The target is cutinase 4 from Emericella nidulans: TGVAYSARQVTPTAPLPRLRGSSTSNDVTDNSGCKELTFIFARGTTEIGNMGTVVGPKVGEALKSLTGNKAAIQGVDYPADAAGNAALGGSGGPKMASLVETALKQCPDTKIVLGGYSQGAMVVHNAASKLSSGQVVGAVTFGDPFKSQKPDNIDQFKTFCASGDPVCLNGANVMAHLSYGNDAQTAAQFLVSAAGL

The starting design is a 92-residue minibinder: EETLEEVLRRIVRLDEFDDEDVAELAEVMREVMADPELREELRRAAERLGSPRARLMAEFLREAPKFGYTPEEAASLFRTLFHVYDQYIGRQ

The binder's fifth helix lies across target loops bearing Thr46, Thr53 and Val167 and a hydrophobic helical patch formed by Val174, Met175 and Leu178. Its earlier helices meet the target's N-terminal tail around Tyr5. All structures and outcomes come from comparing computed models, not from measurement. Each design is made from the best so far, called the parent.

## Design 1

With E41Y/L56W/Y69N, the binder is predicted to bind far less avidly. In the parent, binder Glu41 touches target Val3, binder Leu56 grazes the hydrophobic patch, and binder Tyr69 hydrogen-bonds to the backbone of target Leu178. The variant cannot be placed reliably, so contacts do not explain the loss.

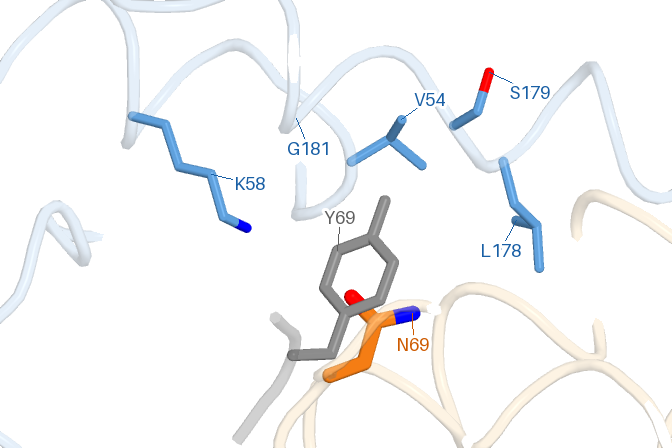
Y69N near target Val54, Lys58 and Leu178, with the old side chain gray, the new one orange and target residues blue. Dashes in these pictures mark polar contacts in a single prediction; a bond that most other predictions lack is treated as absent in the text.

## Design 2

F67M/G68D/L77Q is a predicted improvement and becomes the parent. On helix 5, Gln77 keeps leucine's contacts with target Val54 and Leu178 and adds a hydrogen bond to Thr53. An amide plausibly suits this border between polar and nonpolar surface, although its effect is not isolated. In the preceding binder loop, Met67 loses contact with target Ser179, and Asp68 brushes target Arg18. Binder Tyr69 and Ser76 each give up a hydrogen bond.

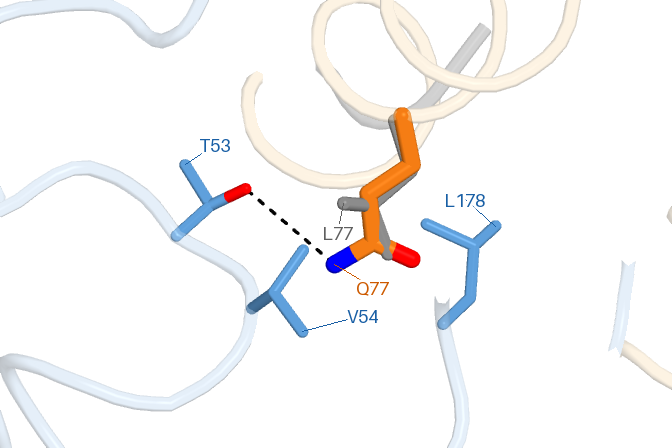
L77Q beside target Thr53, Val54 and Leu178.

## Design 3

With D68G/Q77A/R79K/H83L in place, predicted binding is about the same, and the parent stays. Binder Ala77 and Lys79 lose hydrogen bonds to target Thr53 and Thr46, respectively, while binder Leu83 retains only target Thr45. The pose shifts, and new contacts, including a backbone hydrogen bond from binder Gly68 to target Arg20, may compensate.

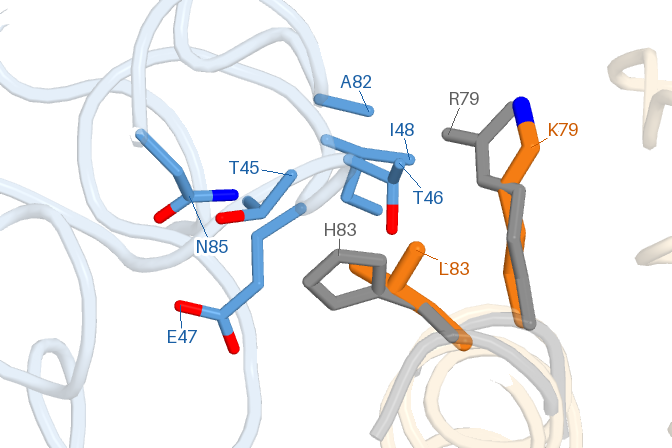
H83L and R79K near target Thr45, Thr46 and Ala82.

## Design 4

The T3D/E31L/E59I variant is expected to bind about equally and is not kept. Leu31, on binder helix 2, rests against target Val3, Ala4 and Tyr5, whereas binder Asp3 has no lasting contact. Binder Ile59 meets target Met175 as glutamate did. The pose shifts and helix 5 loses contacts, perhaps cancelling any gain at the tail.

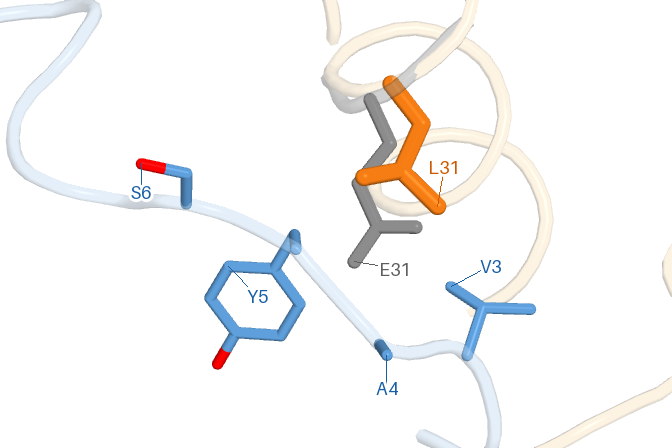
E31L beside target Val3, Ala4 and Tyr5, with the old binder laid onto the new pose.

## Design 5

Introduced into the parent, L4Y/H83F produces a predicted gain in binding and is carried forward. In a shifted pose, Tyr4 on binder helix 1 lies along target Arg8, Gln9 and Val10, pairing backbones with Arg8, where leucine touched Tyr5. Binder Phe83 keeps histidine's partners, target Thr45, Thr46 and Ala82. Its less polar ring may better suit their methyl groups, but either substitution could be responsible.

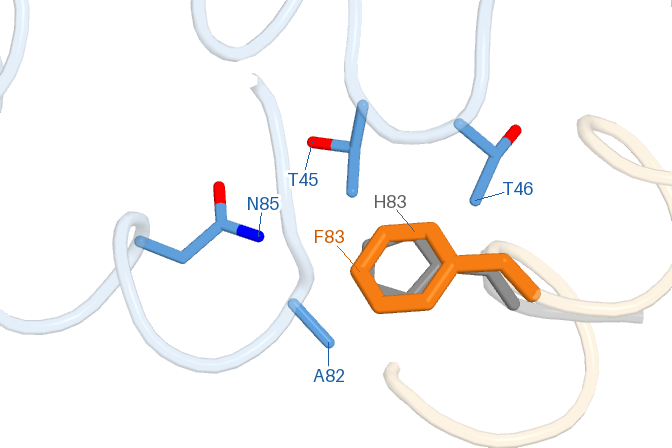
H83F against target Thr45, Thr46 and Ala82.

## Design 6

Introducing Y4P/Q77L/F83H is predicted to lower binding. Binder Pro4, which lacks a backbone NH, leaves the tail, and binder Leu77 touches target Thr53 without a hydrogen bond. Binder His83 keeps the same neighbours. As the pose shifts, binder Phe60 also parts from target Met175 and Leu178, so the loss may have several sources.

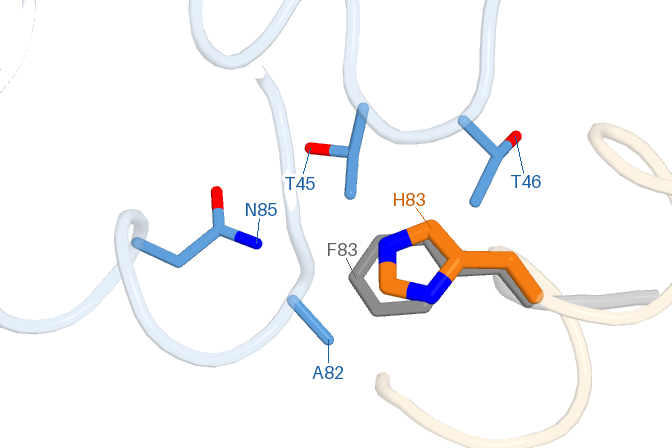
F83H against target Thr45, Thr46 and Ala82.

## Design 7

With D15E/E31R/A46L/Y69L, the binder is expected to bind more avidly, and this design becomes the parent. Binder Tyr69 had hydrogen-bonded to the backbone of target Val54 and touched Lys58; the leucine replacing it only skims target Arg20. Binder Arg31 grazes target Val3, while binder Glu15 and Leu46 make no steady contact. The gain may instead reflect the shifted pose, in which binder Glu2 and Tyr4 pair backbones with target Tyr5 and Val3, respectively.

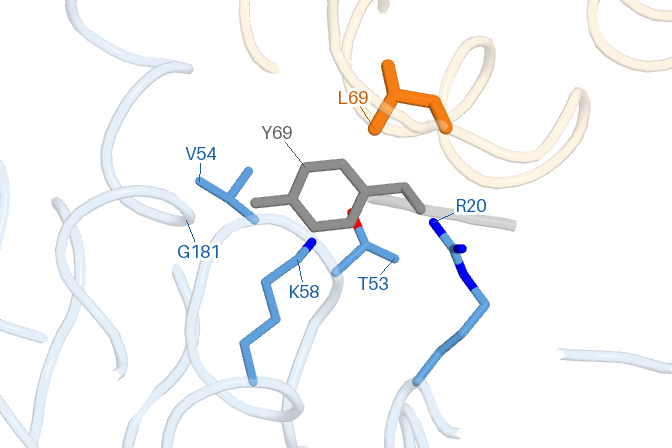
Y69L near target Arg20, Val54 and Lys58.

## Design 8

Y4P/R13E/S51E/A64M shows essentially no predicted change from the parent and is not kept. Binder Pro4 loses tyrosine's contacts with target Val3, Ala4 and Tyr5, and binder Glu2 and Thr3 also let go. The other substituted residues have no steady target contact. The pairing with the tail therefore looks dispensable, which weakens it as an explanation for design 7.

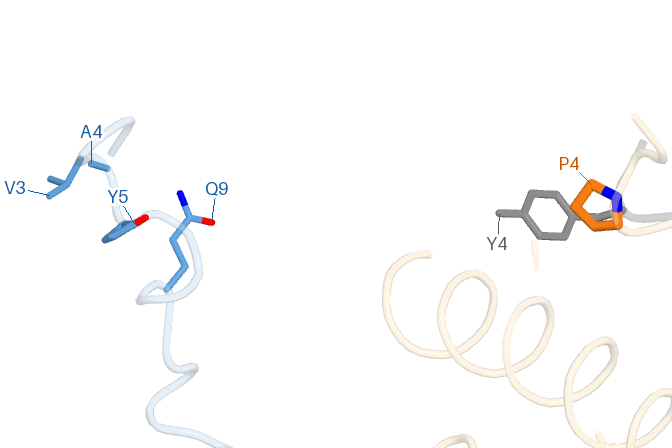
Y4P near target Val3, Ala4 and Tyr5.

## Design 9

With Y4L/E16D/T80D in place, modelled binding is weaker than for the parent. On helix 5, Thr80 hydrogen-bonds to target Thr46 and touches Leu178. Binder Asp80 bonds to target Tyr117 and, through its backbone, to Thr46, but loses Leu178. Binder Asp16 makes no contact, and the tail contacts lost with Leu4 were dispensable in design 8. The likeliest cost is thus placing a charge beside the hydrophobic patch.

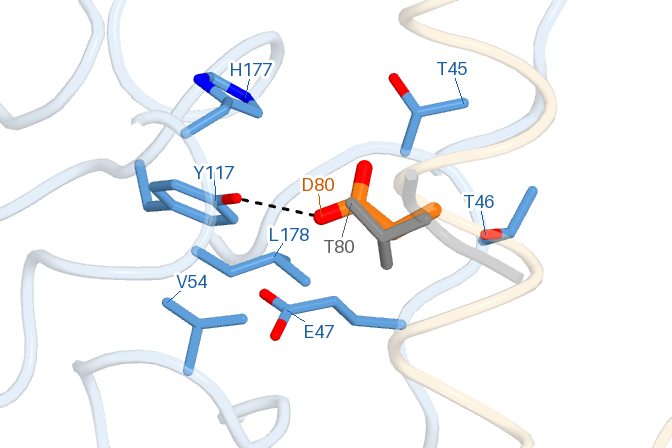
T80D among target Thr46, Tyr117 and Leu178.

## Design 10

The T3K/T70Y/Y88L variant is predicted to bind far worse. Near the end of helix 5, Tyr88 covers target Pro166 and Val167, whereas leucine reaches only Val167. Binder Lys3 leaves the tail, binder Tyr70 adds a contact with target Pro12, and the pose shifts. Aromatic rings stack well on proline, so losing that contact may matter, though it is not tested alone.

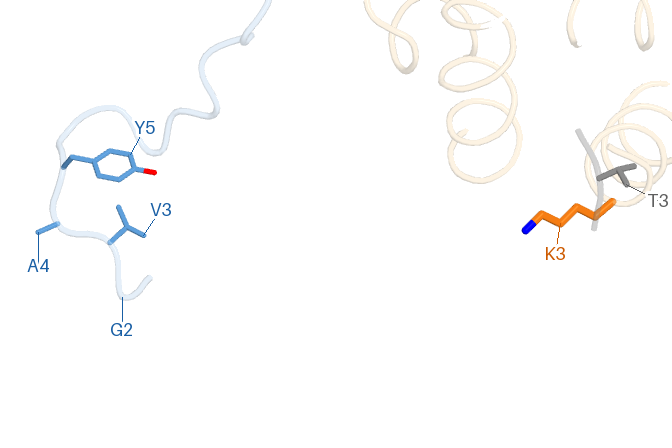
T3K near target Gly2 and Val3.

## Design 11

Introduced into the parent, Y4L/V28A/R79K/F83L produces a large loss in computed binding. Binder Leu4 and Ala28 both release target Tyr5. On helix 5, Lys79 lacks arginine's hydrogen bond to the backbone of target Thr46, and binder Leu83 no longer reaches target Ala82. Both residues were tolerated in design 3, but there leucine replaced histidine. Losing phenylalanine, or weakening both regions together, may account for the difference.

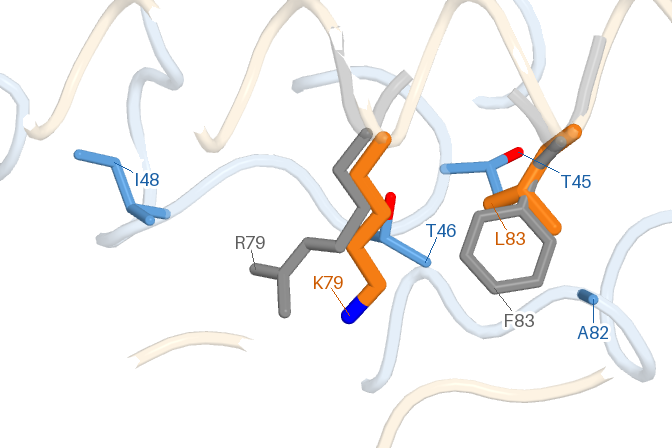
F83L and R79K near target Thr46 and Ala82.

## Design 12

Introducing Y4L/F60M/Q87E is expected to leave binding intact, and the parent stays. Met60, on binder helix 4, preserves phenylalanine's contacts with target Met175 and Leu178, suggesting that a flexible hydrophobic chain suffices. Binder Leu4 still touches target Tyr5 but loses its backbone pairing, and binder Glu87 only brushes target Asn85. A new salt bridge joins binder Asp35 to target Arg8.

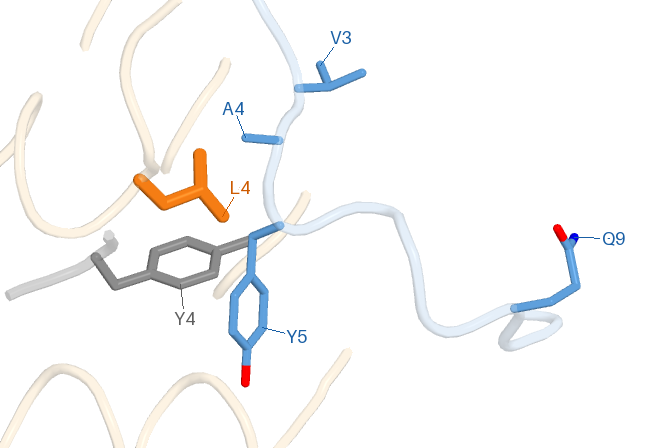
Y4L near target Val3, Ala4 and Tyr5.

## Design 13

With R30S/E59L/V84L, the binder is predicted to bind much as before, so the parent is retained. Binder Leu59 keeps target Met175, again implying that this position needs no charge. Binder Leu84 holds target Val174 and His177 but loses Val167, and binder Ser30 gives up a faint contact with target Thr11. New hydrogen bonds from binder Glu27 and Glu41 to the tail may offset these losses.

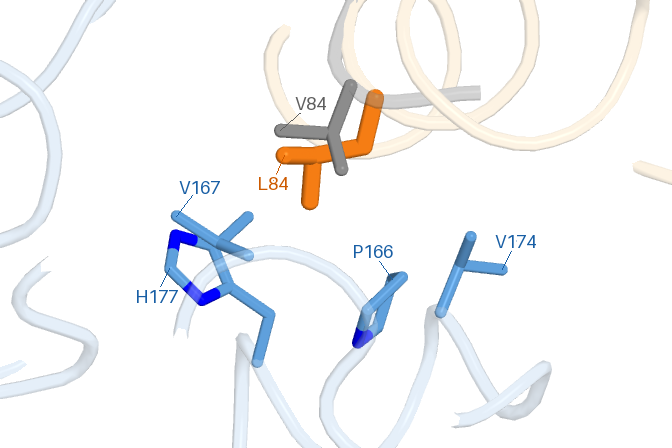
V84L among target Val167, Val174 and His177.

## Design 14

E1N/Y4F/Q87Y brings no clear predicted change and is not kept. Binder Asn1 and Phe4 make no lasting contact, and the backbone pairing with the tail disappears. On helix 5, Tyr87 reaches target Asn85, which glutamine did not. These effects may balance, or both may be small.

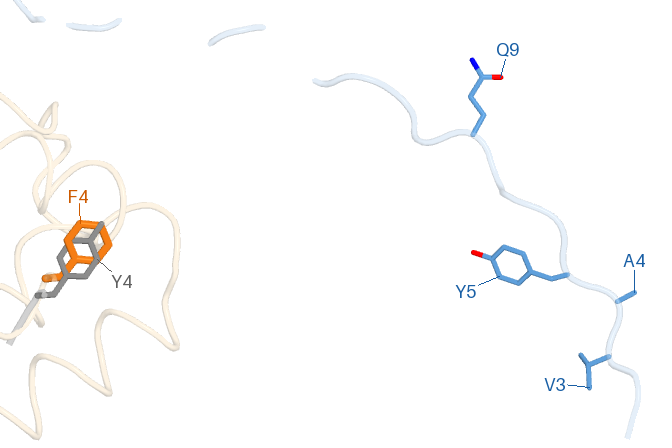
Y4F near target Val3, Ala4 and Tyr5.

## Design 15

With K66G/Q77A/R79K/L81F in place, predicted binding is far weaker than for the parent. Binder Ala77 loses the hydrogen bond to target Thr53, although binder Lys79 keeps its bond to target Thr46. Design 3 tolerated both substitutions, which casts suspicion on the others. Binder Phe81 meets the same hydrophobic patch as leucine, but its bulk may displace neighbours: binder Phe60 loses target Met175, and binder Phe83 loses target Thr46. Gly66 makes no contact but could destabilize binder helix 4.

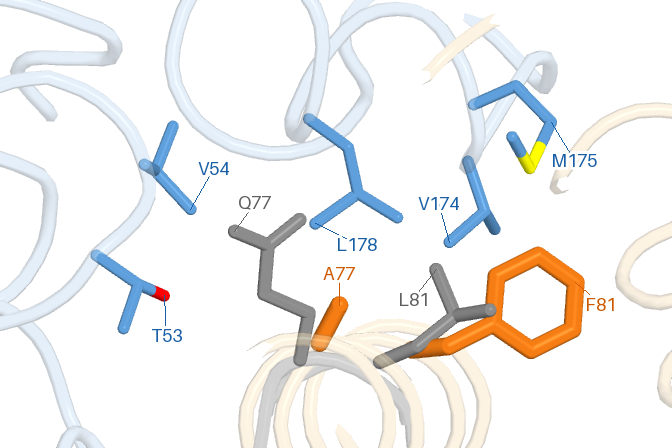
L81F and Q77A near target Thr53, Val174, Met175 and Leu178.

## The final design

Design 7 is the best overall, with predicted binding far stronger than at the start. It carries L4Y/D15E/E31R/A46L/F67M/G68D/Y69L/L77Q/H83F.

Its sequence is: EETYEEVLRRIVRLEEFDDEDVAELAEVMRRVMADPELREELRRALERLGSPRARLMAEFLREAPKMDLTPEEAASQFRTLFFVYDQYIGRQ

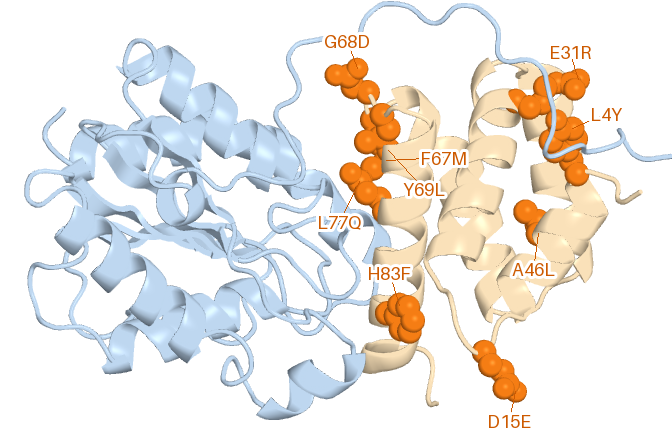
The final complex, with the target pale blue, the binder pale orange and side chains that differ from the start as orange spheres.

Because substitutions came in groups, preferences at single positions are inferences. The predictions favor a fifth helix that combines hydrogen bonding with hydrophobic packing. On the polar side, binder Gln77 bonds to target Thr53, and binder Arg79 and Thr80 bond to target Thr46. On the nonpolar side, aliphatic binder Leu81, Val84 and Ile89, supported by phenylalanine or methionine at 60, cover the patch around target Val174, Met175 and Leu178. Aromatic rings appear to suit binder position 83, against target Ala82, and position 88, against target Pro166.

Nearby, acidic binder Asp68 and Glu73 pair with target Arg20, while contacts with the target's tail rearrange readily and seem less important. The predictions argue against a charge at binder position 80, extra bulk at 81, leucine in place of the rings at 83 and 88, and the E41Y/L56W/Y69N combination.